# Minibinder mutations against a Micrococcales GNAT family acetyltransferase

The target was an acetyltransferase (GNAT) family protein from Micrococcales, possibly a single domain of it.

Target sequence: MAAASASDSFFMRDLARRAYAIYVERIGKEPAPMTFDYAAIAASGDALLAWSDDQLVGMLITRLEDAALHIHNLAVSPDVQDLGLGSALLIEAEQLARRAGRDELGLYTNEAMLDNLTFYRRRGYQETHRNIEDGFRRVYFIKRLEPAT

Starting binder sequence: SPPAVEVAAEVEMIRGGERLEPFRFRLRSSNPGDAFKLLREAMKRVYAELARRGFDPLKVEVDMDVERSARGYPVYILRFRAEN

In silico complex, binder last:
Amino acid sequence: MAAASASDSFFMRDLARRAYAIYVERIGKEPAPMTFDYAAIAASGDALLAWSDDQLVGMLITRLEDAALHIHNLAVSPDVQDLGLGSALLIEAEQLARRAGRDELGLYTNEAMLDNLTFYRRRGYQETHRNIEDGFRRVYFIKRLEPAT
Amino acid sequence: SPPAVEVAAEVEMIRGGERLEPFRFRLRSSNPGDAFKLLREAMKRVYAELARRGFDPLKVEVDMDVERSARGYPVYILRFRAEN
Repeated sequence: MAAASASDSFFMRDLARRAYAIYVERIGKEPAPMTFDYAAIAASGDALLAWSDDQLVGMLITRLEDAALHIHNLAVSPDVQDLGLGSALLIEAEQLARRAGRDELGLYTNEAMLDNLTFYRRRGYQETHRNIEDGFRRVYFIKRLEPAT
Repeated sequence: SPPAVEVAAEVEMIRGGERLEPFRFRLRSSNPGDAFKLLREAMKRVYAELARRGFDPLKVEVDMDVERSARGYPVYILRFRAEN
């Protein structure tokens, strides 16, 4: 995992557009990660990148909140076969939360992204509620980290 | 060995509404698997040069096209636009 810089922003946008393209038809518009300002995200220090040689294959964007670490975006290249990269990025987020003194992670995803719902549920994330925001039907998840000493 | 992949960077700079002298460069490799390596190198080089010239990396626009050379290998065209 490597920290992002502004020179990576083109590749970050390209990865997001490739990873979320399959959801455009299901949602009827581009999911928010396809239109994020990746130059600003790269400059903020909130993004970690996974490279395979010189190809960007994964990214993790987090935001530290008062009670929890929020996973803003977790994207894996559709070209990467079954390497467990999504799980590895999620583990990294959980370690970041612990290092920042948070025992909780939060996120949301669109209800039409069924693979995301399954992915998070299998990894101990529990749905808390749903909401319609900015025209998106969002499913909210939380995970409380073990171990609490 | 003859080239098998190429990246061409074209950099337009505008300062105070005035178009500055653009710069261009090309990166080539005889290894067709080097496309991402050349793209990353080109990005790093352009952003470093734009920073040295006082342009804000948050306001850099980048587009990419892919063409074929006369000899049939891919040429990636990166077009940068920076304005301050």

All structures and binding outcomes described here were computed, and none was measured in an experiment.

## Candidate 1: tyrosine in place of Leu39, methionine in place of Leu58

Leu39, in the binder's first helix, rested against target Phe11, while the loop residue Leu58 touched target Ala39 and Ala40. The candidate scored far below the starting binder, which remained the working design. No reliable bound arrangement emerged. Tyrosine may have been too bulky beside Phe11, although its effect could not be separated from methionine's.

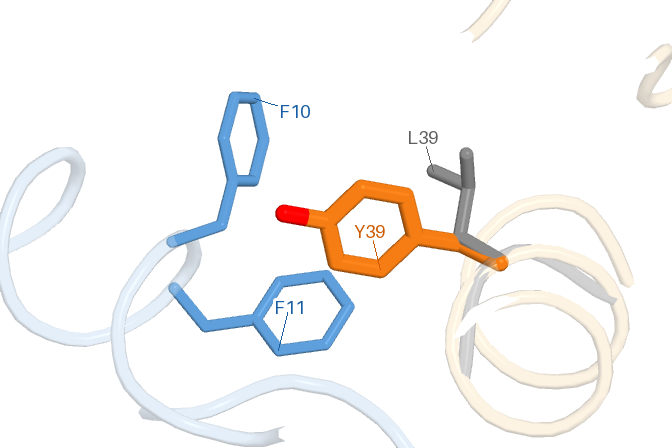
Tyrosine in place of Leu39, overlaid on the earlier pose near target Phe10 and Phe11, with the old side chain gray, the new one orange and target residues blue. Throughout, dashed lines are the polar contacts of just the one model drawn; the text goes by what most predictions agree on, which may be fewer bonds.

## Candidate 2: histidine in place of Phe36, phenylalanine in place of Tyr47

In the same binder helix, Phe36 lay against target Asp54 and Gln55, and Tyr47 against target Ala6 and Ser7. The modelled interface improved, and both mutations entered the working design. Each new ring kept its predecessor's partners, so the contacts did not explain the gain. Histidine plausibly suited the polar aspartate and glutamine better than a purely hydrophobic ring.

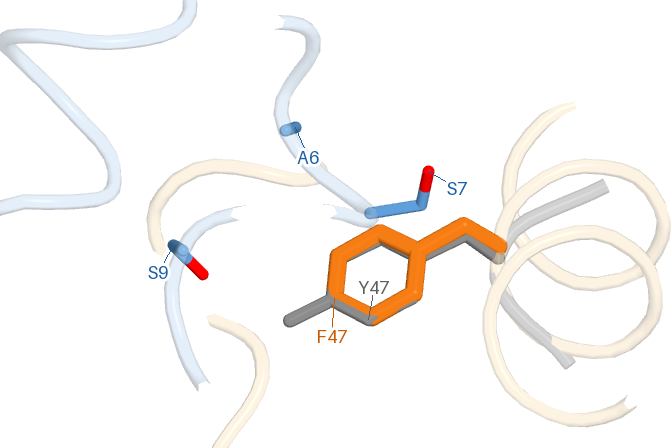
Phenylalanine in place of Tyr47, with target Ala6, Ser7 and Ser9.

## Candidate 3: glutamine in place of His36, tyrosine in place of Phe47

Binder His36 touched target Asp54 and Gln55, and binder Phe47 touched target Ala6 and Ser7. The pair was predicted to be neutral and was not kept. Gln36 contacted only Asp54, Tyr47 kept the same partners, and binder Leu58 regained contact with target Ala40. Either ring seemed acceptable at position 47, suggesting that the previous gain owed more to replacing Phe36.

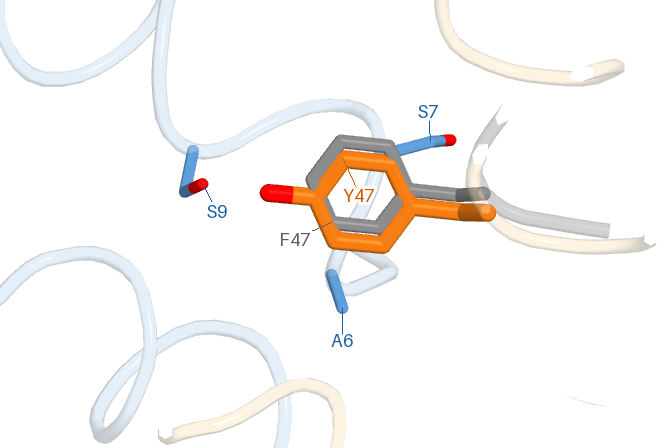
Tyrosine in place of Phe47, with target Ala6, Ser7 and Ser9.

## Candidate 4: aspartate in place of Leu39, lysine in place of Phe47

Charges replaced two hydrophobic binder residues: Leu39, against target Phe11, and Phe47, against target Ala6 and Ser7. The candidate badly underperformed the working design in silico and was dropped. It had no dependable pose, perhaps because burying charges strips away their water without supplying a compensating partner.

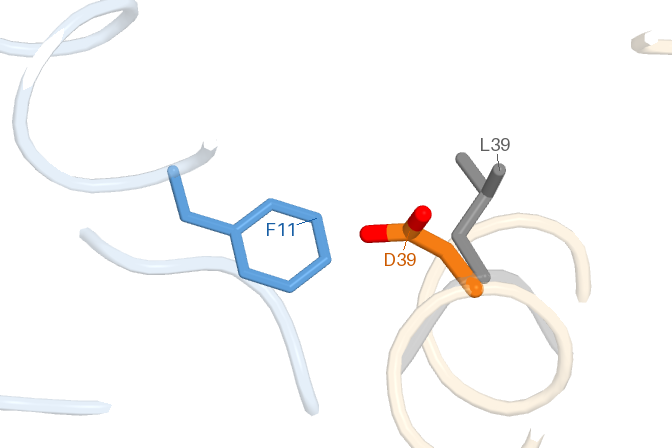
Aspartate in place of Leu39, overlaid on the earlier pose beside target Phe11.

## Candidate 5: valine in place of Leu39, methionine in place of Arg40

Binder Leu39 touched target Phe11. Its helix neighbor Arg40 lay against target Phe11, Trp51 and Asp54, forming a salt bridge with the aspartate. The mutations were predicted to weaken binding greatly and were discarded. The binder's placement became uncertain. Methionine could not form the salt bridge, and the shorter valine may have fallen short of Phe11.

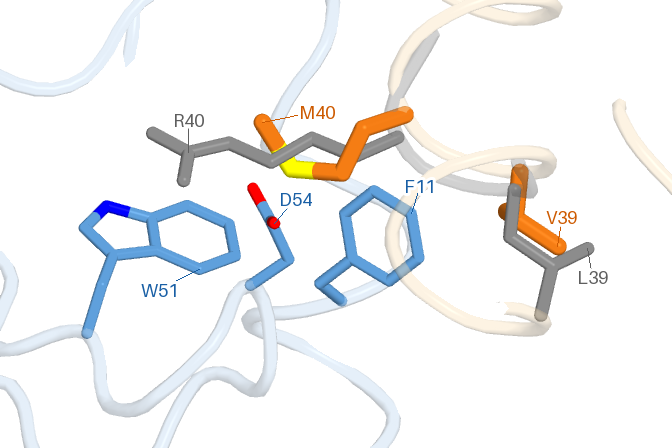
Methionine in place of Arg40 and valine in place of Leu39, overlaid on the earlier pose with target Phe11, Trp51 and Asp54.

## Candidate 6: tryptophan in place of Leu39, leucine in place of Phe47

This pair enlarged the binder residue facing target Phe11 and shrank the one facing target Ala6 and Ser7. It scored far below the working design, with no convincing complex. Hydrophobicity alone was apparently insufficient: tryptophan may have crowded Phe11, or leucine may have been a poor substitute for a flat ring.

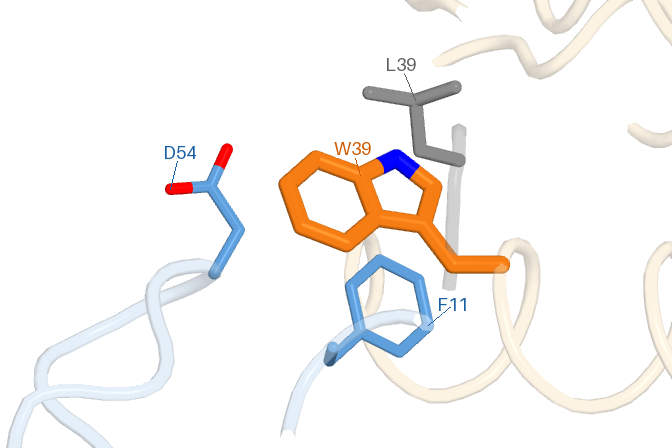
Tryptophan in place of Leu39, with target Phe11 and Asp54.

## Candidate 7: histidine in place of Arg40, lysine in place of Phe47

Binder Arg40 spanned target Phe11, Trp51 and Asp54, while Phe47 covered target Ala6 and Ser7. The combination was predicted to be strongly deleterious, and no trustworthy pose was found. Histidine, shorter and mostly uncharged, probably could not reproduce the salt bridge, though lysine may also have contributed.

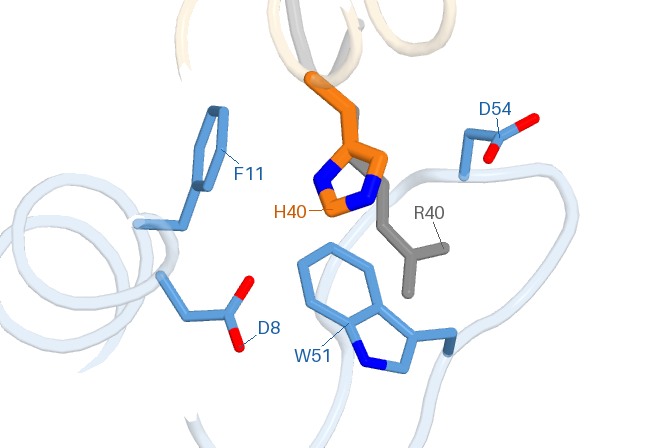
Histidine in place of Arg40, overlaid on the earlier pose with target Asp8, Phe11, Trp51 and Asp54.

## Candidate 8: histidine in place of Lys37, lysine in place of Phe47

Lys37, in the binder's first helix, touched target Asp54, and Phe47 met target Ala6 and Ser7. In silico, the candidate underperformed by a wide margin and lacked a settled binding mode. Lys47 had now accompanied several large losses, hinting that a flexible, charged chain poorly suited these small target residues.

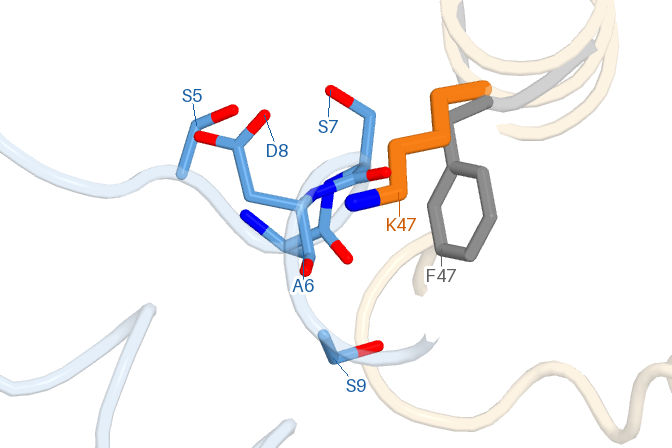
Lysine in place of Phe47, overlaid on the earlier pose along target Ser5 to Ser9.

## Candidate 9: leucine in place of both Met43 and Phe47

Binder Met43 sat against target Phe10 and Phe11, one helical turn from where Phe47 met target Ala6 and Ser7. The modelled interface deteriorated sharply, leaving no reliable contacts to inspect. Branched leucine may have fitted the target's rings less well than flexible methionine, or losing the binder's own ring may have been enough.

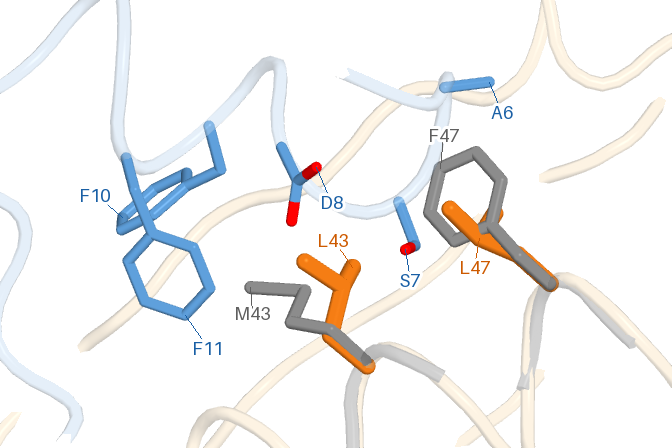
Leucine in place of Met43 and Phe47, overlaid on the earlier pose with target Ala6, Ser7, Phe10 and Phe11.

## Candidate 10: threonine in place of Phe47, lysine in place of Met64

Binder Phe47 contacted target Ala6 and Ser7, and Met64, in the binder's third strand, contacted target Phe10. This candidate scored far below the working design. Thr47 reached Ser7 but lost Ala6, whereas Lys64 still lay against Phe10. Reduced coverage of the target helix by the small threonine seemed the likelier cause.

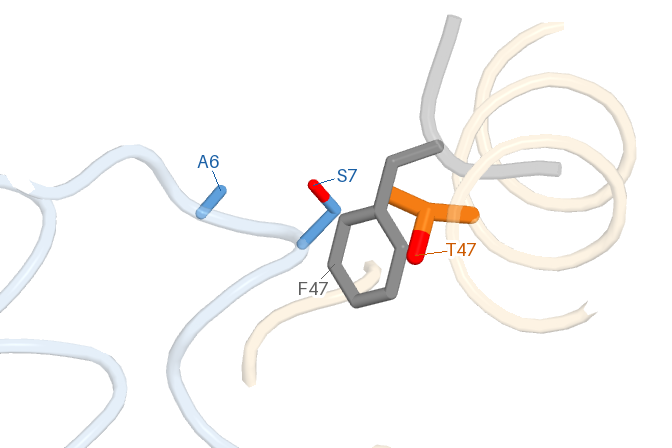
Threonine in place of Phe47, with target Ala6 and Ser7.

## Candidate 11: leucine in place of Arg40, methionine in place of Phe47

Nonpolar chains replaced the binder's salt bridge partner for target Asp54 and its ring against target Ala6 and Ser7. Much weaker binding was predicted, and the binder could not be placed with confidence. Both residues could in principle pack, but the missing charge, the missing ring or both probably mattered more.

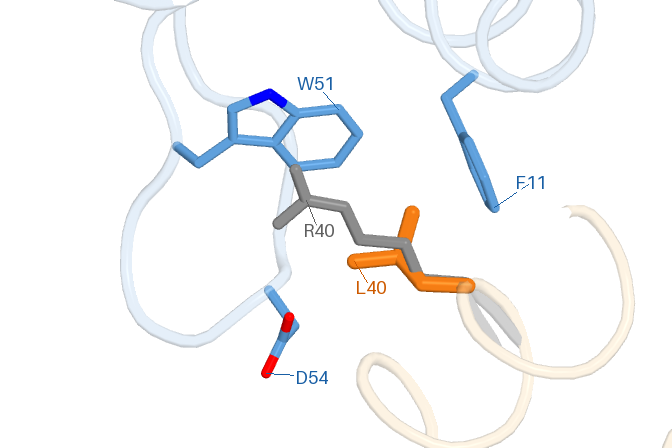
Leucine in place of Arg40, overlaid on the earlier pose with target Phe11, Trp51 and Asp54.

## Candidate 12: methionine in place of both Lys37 and Leu58

Binder Lys37 touched target Asp54, and binder Leu58 touched target Ala39. The candidate scored about level with the working design, which was retained. Met37 still met Asp54, while Met58 lay against target Ala40 and Ala43. The charge at position 37 therefore appeared dispensable, and the loop seemed able to exchange one alanine patch for another.

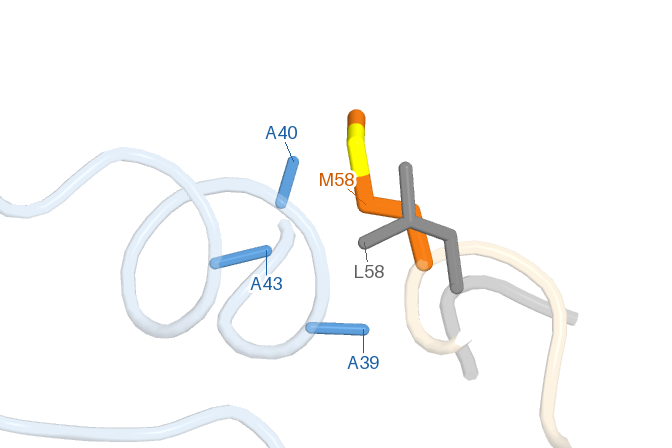
Methionine in place of Leu58, with target Ala39, Ala40 and Ala43.

## Candidate 13: valine in place of Arg40, serine in place of Met43

Together, binder Arg40 and Met43 covered target Phe10, Phe11 and Trp51, and the arginine paired with target Asp54. Shortening both was predicted to be highly deleterious. No dependable complex formed in the model, possibly because the salt bridge and much of the packing against the aromatic patch were removed together.

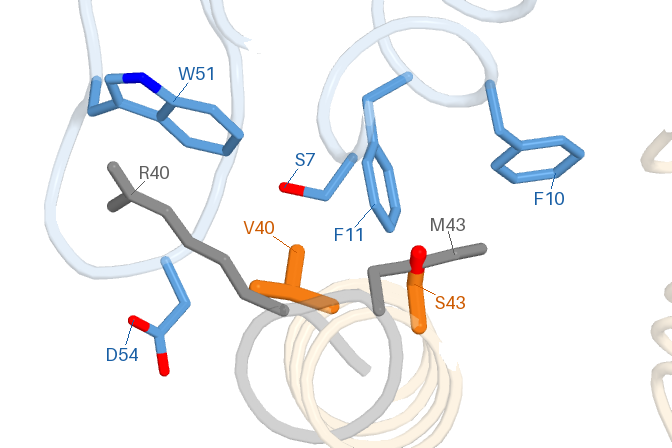
Valine in place of Arg40 and serine in place of Met43, with target Phe10, Phe11, Trp51 and Asp54.

## Candidate 14: lysine in place of Arg40, glutamine in place of Met43

These mutations kept a positive charge where the binder met target Asp54 and put an amide where it met target Phe10 and Phe11. The candidate underperformed severely in silico, with its pose unresolved. Lysine may have lacked the reach and flat end that let arginine also engage target Trp51, or glutamine may have been too polar for the phenylalanines.

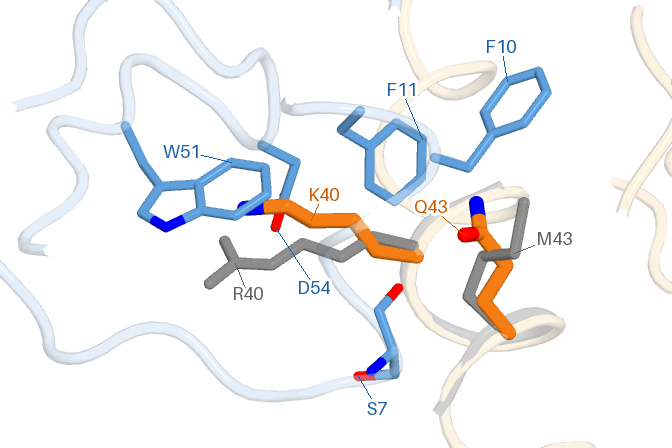
Lysine in place of Arg40 and glutamine in place of Met43, overlaid on the earlier pose with target Phe10, Phe11, Trp51 and Asp54.

## Candidate 15: glutamine in place of Arg45, lysine in place of Met64

Arg45, in the binder's first helix, had no consistent target contact, while Met64 rested on target Phe10. The candidate scored above the working design and replaced it. Gln45 likewise made no lasting contact, and Lys64 stayed against Phe10, presumably through its hydrocarbon stem. The contacts left the gain unexplained, but tolerance of Lys64 further implicated Thr47 in candidate 10.

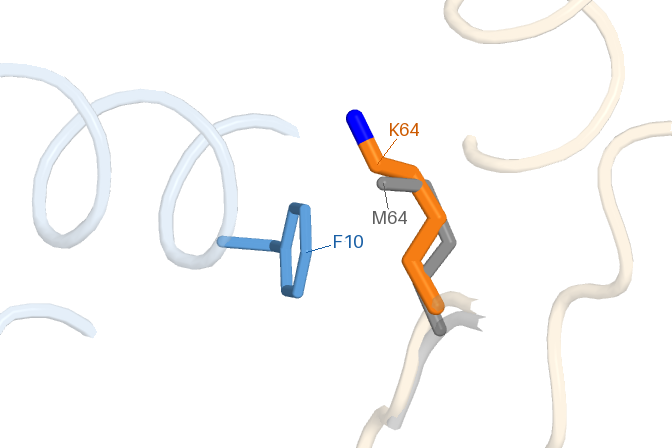
Lysine in place of Met64, with target Phe10.

## Candidate 16: leucine in place of Met43, arginine in place of Phe47

Binder Met43 now touched target Ser7 as well as Phe10 and Phe11, and Phe47 still faced target Ala6 and Ser7. The modelled interface deteriorated greatly, and the pair was dropped. No credible pose remained. Trading the ring for a charge was a plausible cause, although Leu43 could not be cleared.

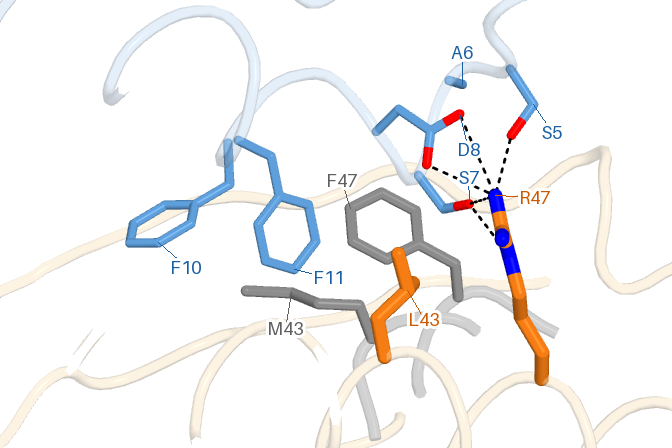
Leucine in place of Met43 and arginine in place of Phe47, with target Ala6, Ser7, Phe10 and Phe11.

## Candidate 17: alanine in place of both Met43 and Leu58

Binder Met43 contacted target Ser7, Phe10 and Phe11, and binder Leu58 contacted target Ala39. Shortening both was predicted to be beneficial, and the candidate became the working design. Ala43 kept only Phe11, while Ala58 merely grazed target Asp37, Ala39, Ala40 and Ala43.

The binder's third strand gained a backbone hydrogen bond from Val62 and a salt bridge from Asp63, both to target Arg13. Removing bulk may have let the strand settle closer, though neither mutation could be credited alone.

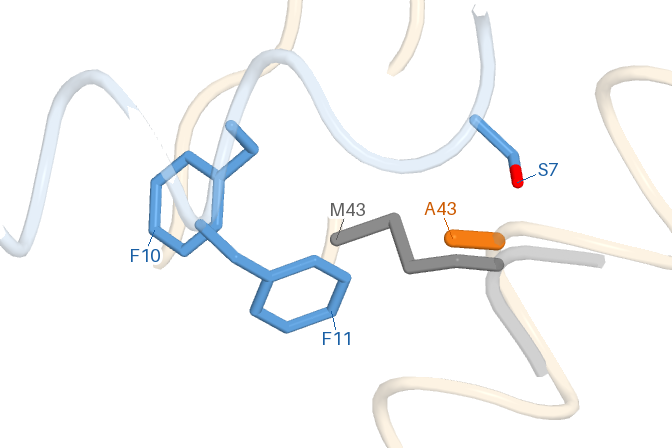
Alanine in place of Met43, with target Ser7, Phe10 and Phe11.

## Candidate 18: phenylalanine in place of Arg40, leucine in place of Phe47

Binder Arg40 still engaged target Phe11, Trp51 and Asp54, and Phe47 still covered target Ala6 and Ser7. The mutations were predicted to weaken binding substantially and were not kept. The bound arrangement was uncertain. Phenylalanine could not pair with Asp54, and any aromatic packing it offered apparently failed to offset the combined changes.

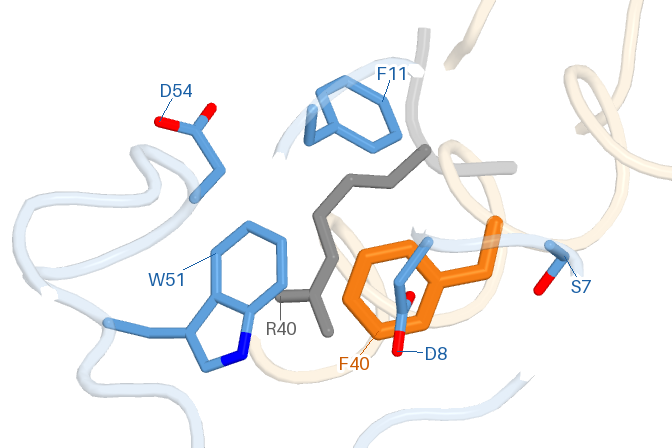
Phenylalanine in place of Arg40, with target Phe11, Trp51 and Asp54.

## Candidate 19: serine in place of Phe47, leucine in place of Pro57

Binder Phe47 touched target Ala6 and Ser7, and Pro57, in a binder loop, also touched Ala6. The candidate scored far below the working design. Its pose shifted: Ser47 met target Ser7 and Phe10, and Leu57 only brushed target Phe10, Arg13 and Ala39.

Binder His36 left target Asp54 and Gln55 for Trp51. Binder Lys37 also lost Asp54, which instead met binder Ala35 and Leu39. The ring and the rigid proline may together have held the binder in register around Ala6.

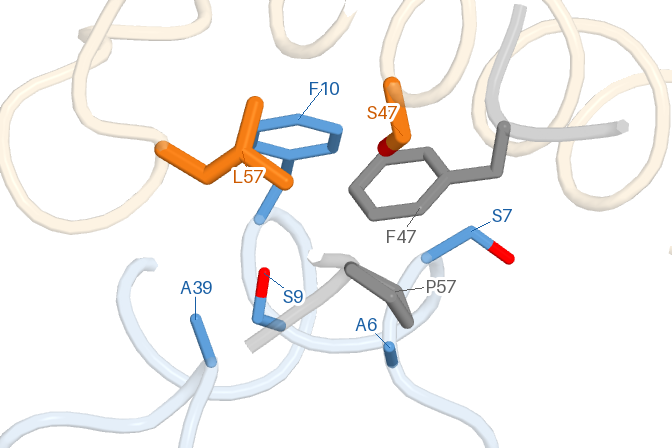
Serine in place of Phe47 and leucine in place of Pro57, with target Ala6, Ser7, Phe10 and Ala39.

## The final design

Candidate 17 was the best overall, scoring far above the starting binder with a confidently predicted interface. It carried histidine in place of Phe36, alanine in place of Met43 and Leu58, glutamine in place of Arg45, phenylalanine in place of Tyr47 and lysine in place of Met64.

Final binder sequence: SPPAVEVAAEVEMIRGGERLEPFRFRLRSSNPGDAHKLLREAAKQVFAELARRGFDPAKVEVDKDVERSARGYPVYILRFRAEN

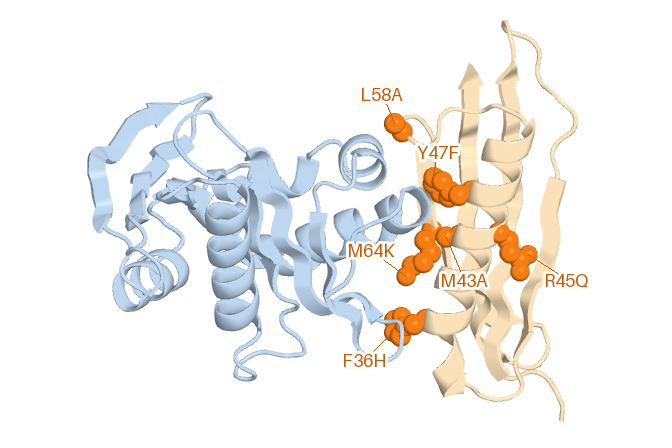
The final complex, with the target pale blue, the binder pale orange and side chains that differ from the start as orange spheres.

## What the predictions favored

The binder's first helix carried most of the modelled interface. The predictions favored Leu39 against target Phe11, Arg40 across target Phe11 and Trp51 with a salt bridge to Asp54, and an aromatic ring at position 47 against target Ala6 and Ser7, supported by binder Pro57. On the third strand, Val62 and Lys64 covered target Phe10, while the Val62 backbone and acidic Asp63 engaged target Arg13.

A polar residue appeared to suit binder position 36, and alanines at 43 and 58 were favored as a pair. Position 37 tolerated methionine.

The changes to avoid were replacing Leu39, replacing Arg40 and putting a nonaromatic residue at 47. Every candidate with one of these was predicted to be strongly deleterious, although mutations always came in pairs, so each individual requirement remained an inference.